The target is a bacterial DUF4279 domain-containing protein.

Target sequence: MIEKLQSSRRTPLDANYGSCESTYVELLVYLDCDVAAVTELLGITPSFAQTEGDLSENSRGVTRKARSTYWCLSSEGKVLSKDVRHHLKWLLDQLSDKELALAQLQRRQGVAMTVNCNWWSSGSGGPTLWPEQMAMLAKLNLECTFDIYCSE

Starting minibinder: MPSLEEAKEILKRELVNRMKMGEDEAQEIVEFAEDIVYAILMAYGDMDRATLNLVIFEMKRKGLILRGYYGR

Backbone model:
Amino acid sequence: MIEKLQSSRRTPLDANYGSCESTYVELLVYLDCDVAAVTELLGITPSFAQTEGDLSENSRGVTRKARSTYWCLSSEGKVLSKDVRHHLKWLLDQLSDKELALAQLQRRQGVAMTVNCNWWSSGSGGPTLWPEQMAMLAKLNLECTFDIYCSE
Amino acid sequence: MPSLEEAKEILKRELVNRMKMGEDEAQEIVEFAEDIVYAILMAYGDMDRATLNLVIFEMKRKGLILRGYYGR
């Protein structure tokens, strides 16, 4: 029997995580074409998807063509927590049974895939990830990017 | 307090110089996002580093700037 290492005490979840003003987590899939293939392979409706050349219009009637193709599943507006681990749990719960589909996408030429953690700092400090979440990211072959901003 | 056009130029310079965006793309995005720039400029009265970061954060939140992208 392999003796299990005892974990040290984990930093507890805190929806009012002190070093964070605002955060969200997203799976970003950049590709050359066909965002519908991502939806079909994953069986997940994206939060947002665009194809290069798509037109958008702002409230003043100004139009803009999309310069990239990407598919996005985002916790923004869906998870009301300053703790990035709540956001990451939300994302990983939807991806946990998608290992084969993710691997198929990752093998396609022209696909770039990342979990992006957006973090608006309240001054100092940073996000915490639990080992189990890092292990799931590794299992799914997902790099994690931290996009960090300071308000003050 | 910078004018709106000065604030837009500050944003354009950030997109081009630090984020390596092409000049034409940066100009297009700055014009598209004018309402965001204006609202934040009026709320904070400046376009210093912290205020500029807020503009960029909001532009990323609205999908106007690529997120998690490398090599741009």

All structures and all effects on binding described here are computed predictions, not measurements.

The first design changes Phe32→Val in the binder's second helix, and predicted binding is weaker. The phenylalanine ring lies against target residues Ser56 to Asn58 and Val62 to Arg64, and the residue makes a backbone hydrogen bond to Asn58. Valine reaches only Arg64, and the binder's nearby Glu31 and Asp35 lose their polar links to target Arg60. A small branched side chain probably cannot cover so broad a surface.

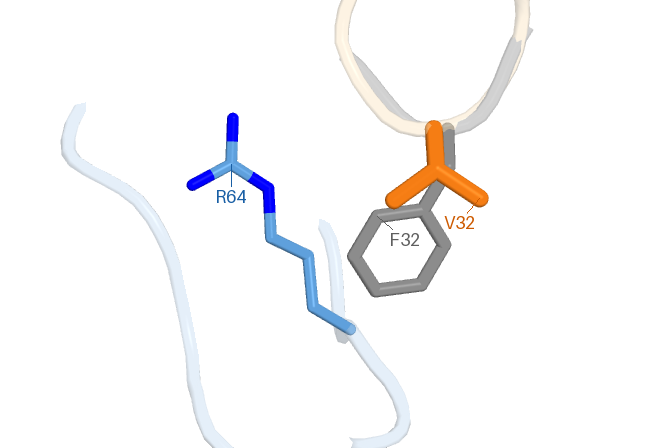
Phe32→Val beside target Arg64, with the old binder laid onto the new pose, the old side chain in gray, the new one in orange and the target in blue. Here and below, any dashes link polar atoms that lie close in one sampled model; a bond that most other predictions lack is treated as absent in the text.

Asp35→Glu, a turn further along that helix, leaves the ranking about the same. Aspartate forms a hydrogen bond to target Ser59 and a salt bridge with target Arg60. The longer glutamate keeps the salt bridge but gives up the hydrogen bond, which therefore seems to contribute little. The binder retains Asp35.

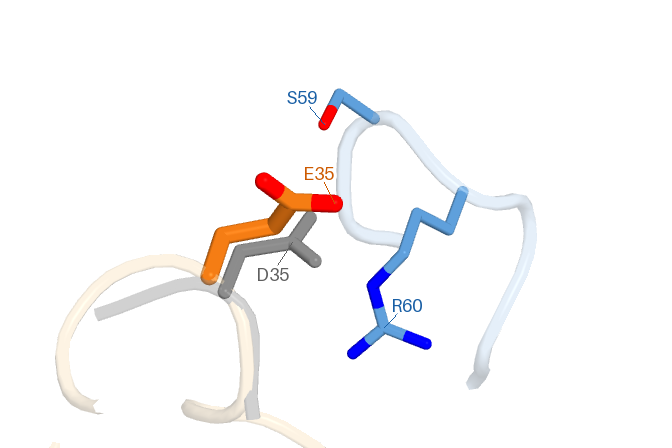
Asp35→Glu with target Ser59 and Arg60.

With Asn53→Asp + Lys60→Ala in the third helix, the design ranks far worse. In the starting design, Asn53 rests against target Trp120 and Tyr149, while Lys60 pairs with target Asp147 and hydrogen-bonds to Tyr149. The variant cannot be placed reliably on the target. Removing a positive charge and adding a negative one near Asp147 is a plausible cause, but this design does not separate the two changes.

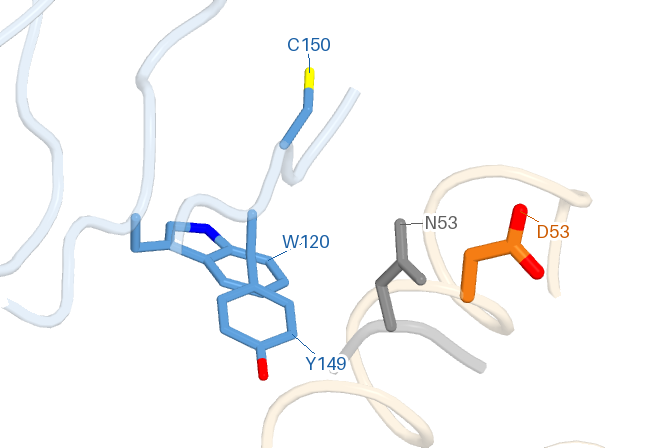
Asn53→Asp near target Trp120, Tyr149 and Cys150, with the variant laid onto the earlier design's pose.

Asp35→Tyr + Gly68→Asn comes out behind the starting design in the prediction. Tyrosine removes the charge that paired with target Arg60. Gly68, in the loop after the binder's third helix, only grazes target Leu28, Asn116 and Thr145, and asparagine there might crowd the surface or restrict the backbone. The new binding geometry is uncertain, so neither explanation can be confirmed.

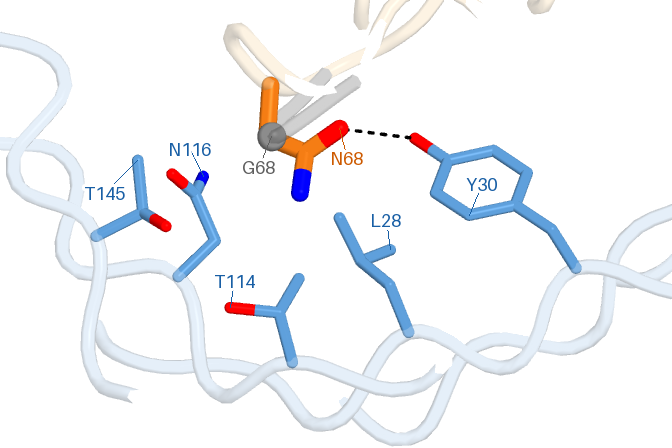
Gly68→Asn among target Leu28, Tyr30, Thr114, Asn116 and Thr145.

Ala50→Ser, in the third helix, makes no appreciable difference to predicted binding. Serine preserves alanine's contact with target Ser151 and adds a hydrogen bond to that residue's backbone. A hydroxyl must trade bonds with water for such a bond, which may explain the lack of a net gain. The change is not kept.

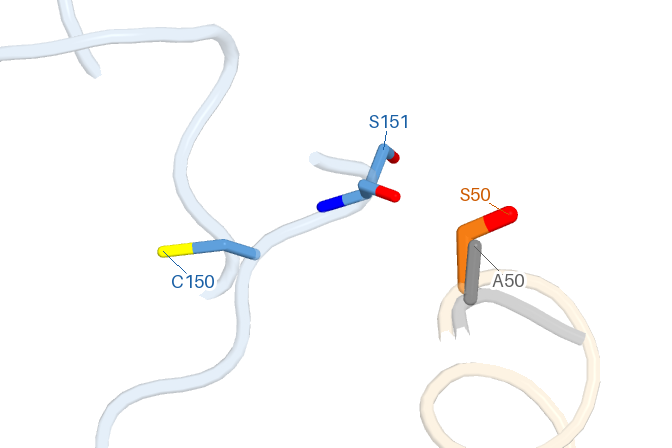
Ala50→Ser beside target Cys150 and Ser151.

The design carrying Glu28→Asp + Arg67→Tyr is less likely to bind, by the model. Originally, Glu28 in the second helix forms a salt bridge with target Arg67. The binder's own Arg67, in the loop, pairs with target Glu26 and touches target Leu28 and Tyr70. Shortening the acid and replacing the base could disrupt both ion pairs, although the model offers no dependable arrangement in which to check this.

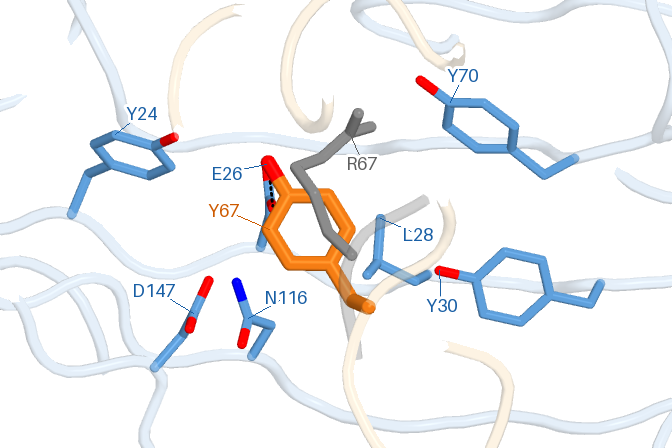
Binder Arg67→Tyr among target residues including Glu26, Leu28, Tyr30 and Tyr70.

When Glu28→Lys is made alone, the modelled interface deteriorates. The salt bridge to target Arg67 disappears, and the lysine finds no lasting partner. Contacts shift along the helix: binder Glu25 and Glu34 gain salt bridges, while Ile29, Glu31 and Asp35 each lose an interaction. An acid at position 28 appears better suited to this arginine-rich part of the target.

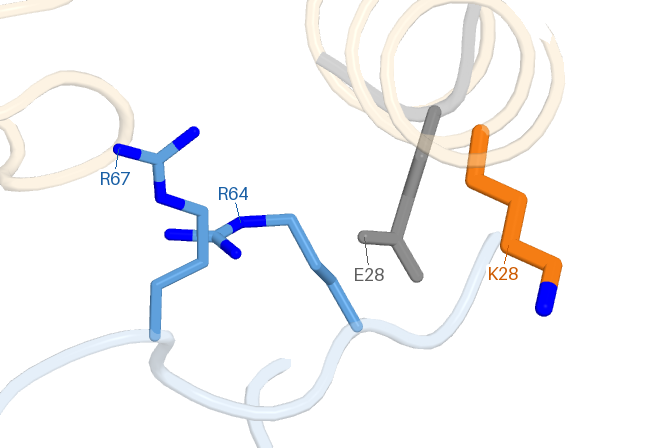
Glu28→Lys with target Arg64 and Arg67.

Glu34→Tyr + Arg61→His comes out level with the starting design, which remains the best design so far. Tyrosine lies against target Arg60, as the glutamate did, and adds a hydrogen bond. In the third helix, histidine replaces arginine's salt bridge to target Glu76 with a hydrogen bond. Both positions keep their partners, so both may be tolerant, though a gain and a loss could also cancel.

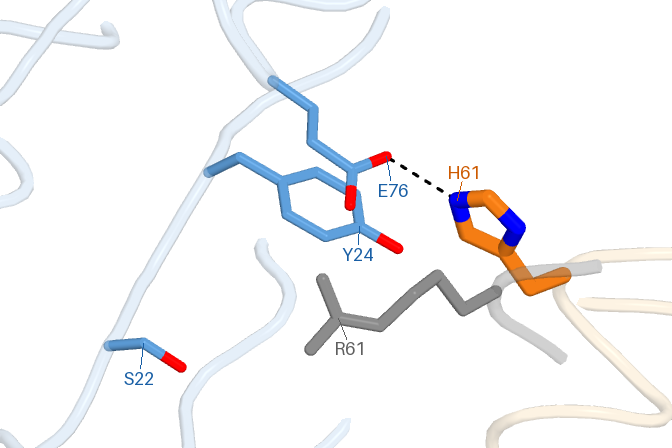
Arg61→His near target Ser22, Tyr24 and Glu76.

With Asn53→Asp + Gly63→Lys, predicted binding is stronger. Asp53 stays against target Tyr149, leaves Trp120 and hydrogen-bonds to the backbone of Cys150. In the loop, where glycine only brushed target Tyr70, lysine lies against target Phe48 and forms a salt bridge with Glu26, taking over that pairing from binder Arg67. Either change could supply the gain, and both are carried forward. Since Asp53 is accommodated here, its earlier result alongside Lys60→Ala probably reflects the missing lysine.

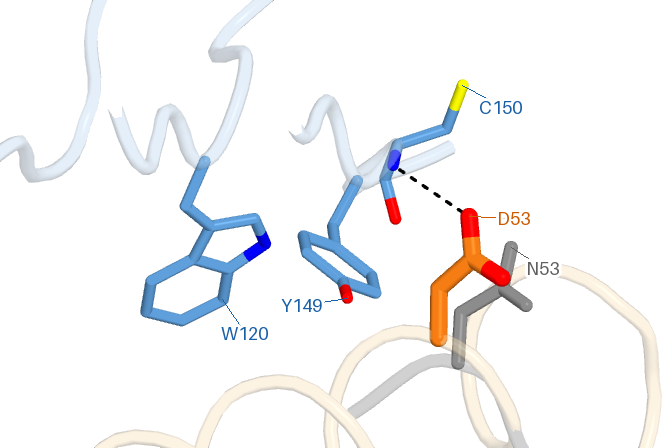
Asn53→Asp with target Trp120, Tyr149 and Cys150.

Ala50→Ser + Lys63→Asp ranks worse than this new best design so far. Ser50 keeps the contact with target Ser151 but not that with Glu152. Asp63 still touches target Phe48, yet it sets a negative charge beside Glu26, which pairs with binder Arg67 again. Because Ala50→Ser was neutral in the starting design, the charge reversal is the likelier cause.

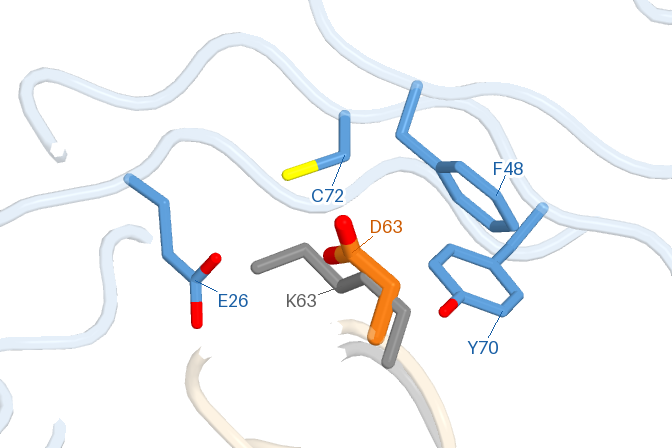
Lys63→Asp near target Glu26, Phe48, Tyr70 and Cys72.

The prediction puts Glu25→Tyr + Asp53→Asn behind the best design so far. Tyrosine, in the second helix, lies against target Arg67 just as glutamate did. Asn53 keeps the hydrogen bond to the backbone of target Cys150 and shifts from Tyr149 to Trp120. These modest differences do not clearly explain the result. Each change removes a negative charge, and either could be responsible.

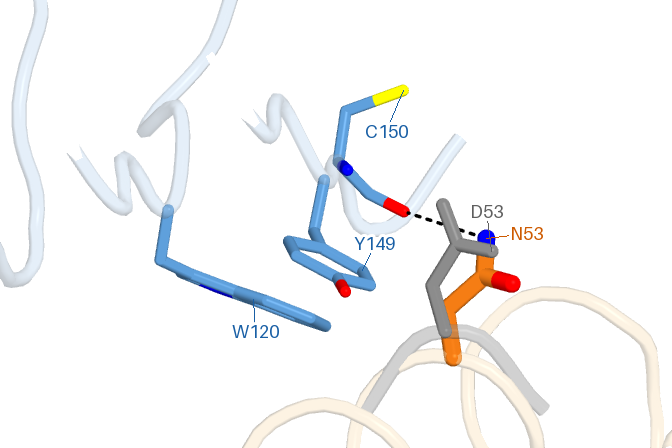
Asp53→Asn beside target Trp120, Tyr149 and Cys150.

Phe57→Trp, in the third helix, improves the modelled interface. Phenylalanine already contacts target Ser22, Tyr24, Asn118, Trp120 and Tyr149, and the larger indole keeps these while extending to Trp119. Binder Lys60 gains a hydrogen bond to Asn118, and binder Tyr70 and Arg72 settle against target Thr145 and Ala112, respectively. Tryptophan appears to fill this largely aromatic site more completely, and it is kept.

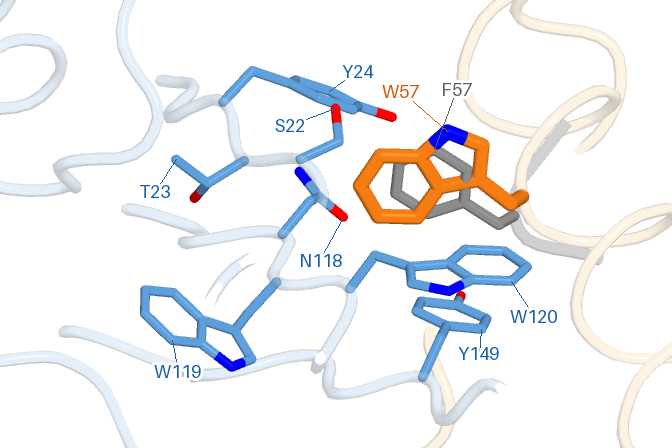
Phe57→Trp among target residues including Tyr24, Asn118, Trp119, Trp120 and Tyr149.

Trp57→Val at the same position makes predicted binding far weaker. Valine touches only target Trp120 and Tyr149, and the binder's Asp53, Lys60 and Leu66 each lose a hydrogen bond. Taken with the phenylalanine result, this suggests that a broad ring system both covers the site and steadies the polar contacts around it.

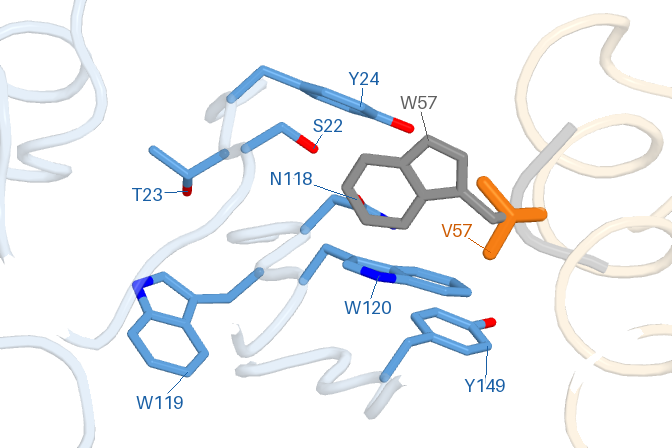
Trp57→Val with target residues including Ser22, Tyr24, Trp119, Trp120 and Tyr149.

Glu25→Asp comes out far behind in the prediction. The shorter acid still lies against target Arg67 and even gains salt bridges with it and with target Arg64. Elsewhere, however, binder Arg61 loses its packing against target Glu76, and binder Leu64 and Leu66 lose backbone hydrogen bonds to target Arg64 and Tyr30. The local contacts do not explain so large a drop, though the new pairings may draw the loop out of position.

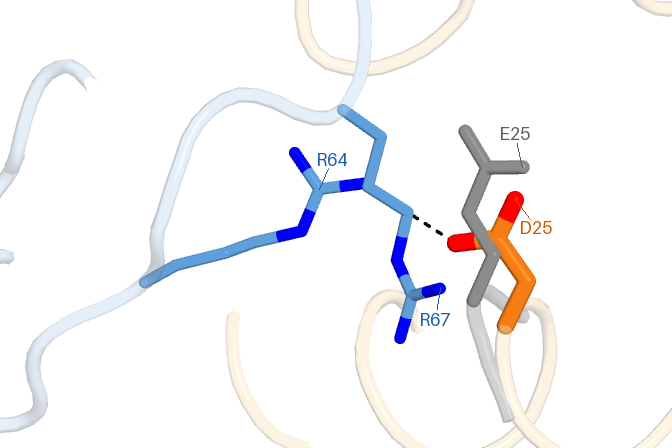
Glu25→Asp beside target Arg64 and Arg67.

Changing Tyr70→Phe near the binder's C terminus leaves the design less likely to bind, by the model. Tyrosine rests on target Asn116 and Thr145, whereas phenylalanine makes no persistent contact. Binder Arg72 also leaves target Tyr30, and Lys60 loses its hydrogen bond to target Tyr149. The two rings differ only by a hydroxyl, which presumably helps hold the end of the chain against this polar patch.

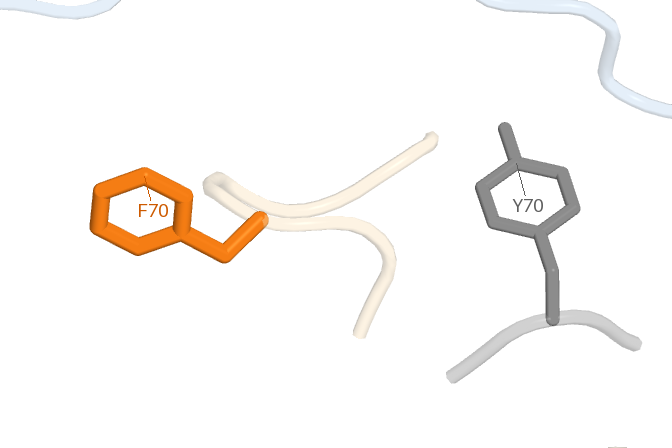
Binder Tyr70→Phe, with the old binder laid onto the new pose and no target residue near enough to be drawn.

With Lys60→Phe, the modelled interface deteriorates sharply. In the best design so far, the lysine forms a salt bridge with target Asp147 and hydrogen bonds with Asn118 and Tyr149. A phenyl ring can provide none of these, and the model finds no convincing placement for the variant. Together with the earlier alanine design, this points to a need for a charged hydrogen-bond donor that bulk cannot meet.

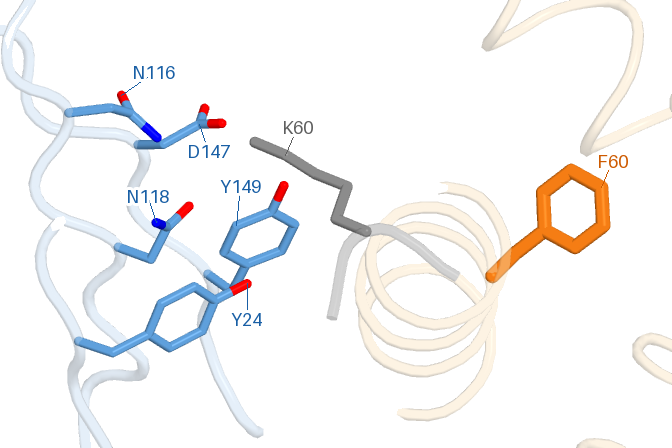
Lys60→Phe near target Tyr24, Asn116, Asn118, Asp147 and Tyr149, with the variant laid onto the earlier design's pose.

Leu64→Val, in the binder's loop, ranks better and is kept. Both residues make a backbone hydrogen bond to target Arg64, so the direct contact does not explain the gain. Binder Phe32 and Lys63 add backbone hydrogen bonds to target Arg60 and Arg64, respectively, while binder Ile29, Asp35 and Leu66 each lose a contact. Valine branches close to the backbone and may favor a loop shape that fits the target more closely.

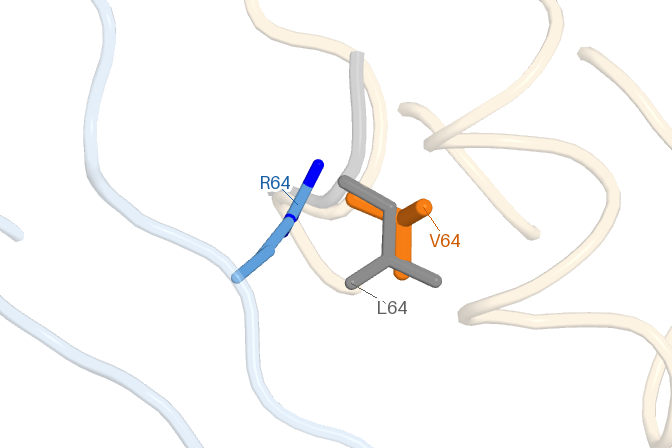
Binder Leu64→Val beside target Arg64.

The best design overall carries Asn53→Asp + Phe57→Trp + Gly63→Lys + Leu64→Val. It ranks far better than the starting design, and its interface is predicted with confidence.

Final sequence: MPSLEEAKEILKRELVNRMKMGEDEAQEIVEFAEDIVYAILMAYGDMDRATLDLVIWEMKRKKVILRGYYGR

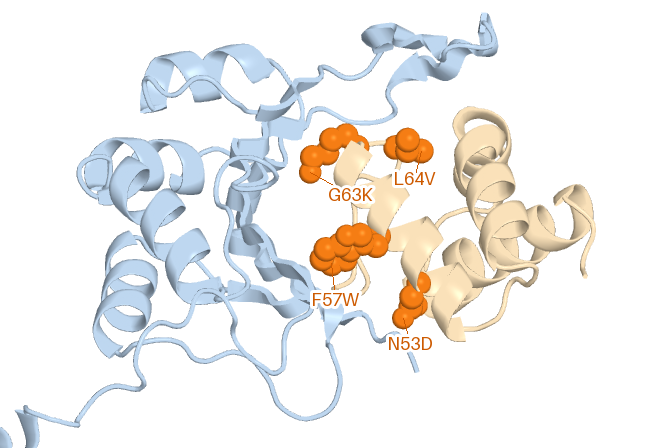
The whole final complex, with the target in pale blue, the binder in pale orange and the side chains that differ from the start as orange spheres.

Against this target, the predictions favor a third helix that presents a large aromatic side chain next to a positive one. Tryptophan at binder position 57 covers the site around target Tyr24, Trp120 and Tyr149, and lysine at 60 engages target Asp147, Asn118 and Tyr149. On the second helix, they favor phenylalanine at 32 for broad packing and glutamates at 25 and 28 facing target Arg67. In the loop, they favor lysine at 63 beside target Glu26, valine at 64 and tyrosine, with its hydroxyl, at 70. Aspartate at 53 suits the surface near target Cys150, although its contribution is never separated from that of Lys63.

Binder positions 34, 35, 50 and 61 accept some substitutions without predicted benefit. The changes to avoid are small side chains at 32 or 57, loss of the lysine at 60, a shorter acid at 25, and charges at 28 or 63 that match those of their target partners. An added hydrogen bond or salt bridge does not by itself ensure stronger predicted binding, and has to be weighed against what shifts elsewhere in the interface.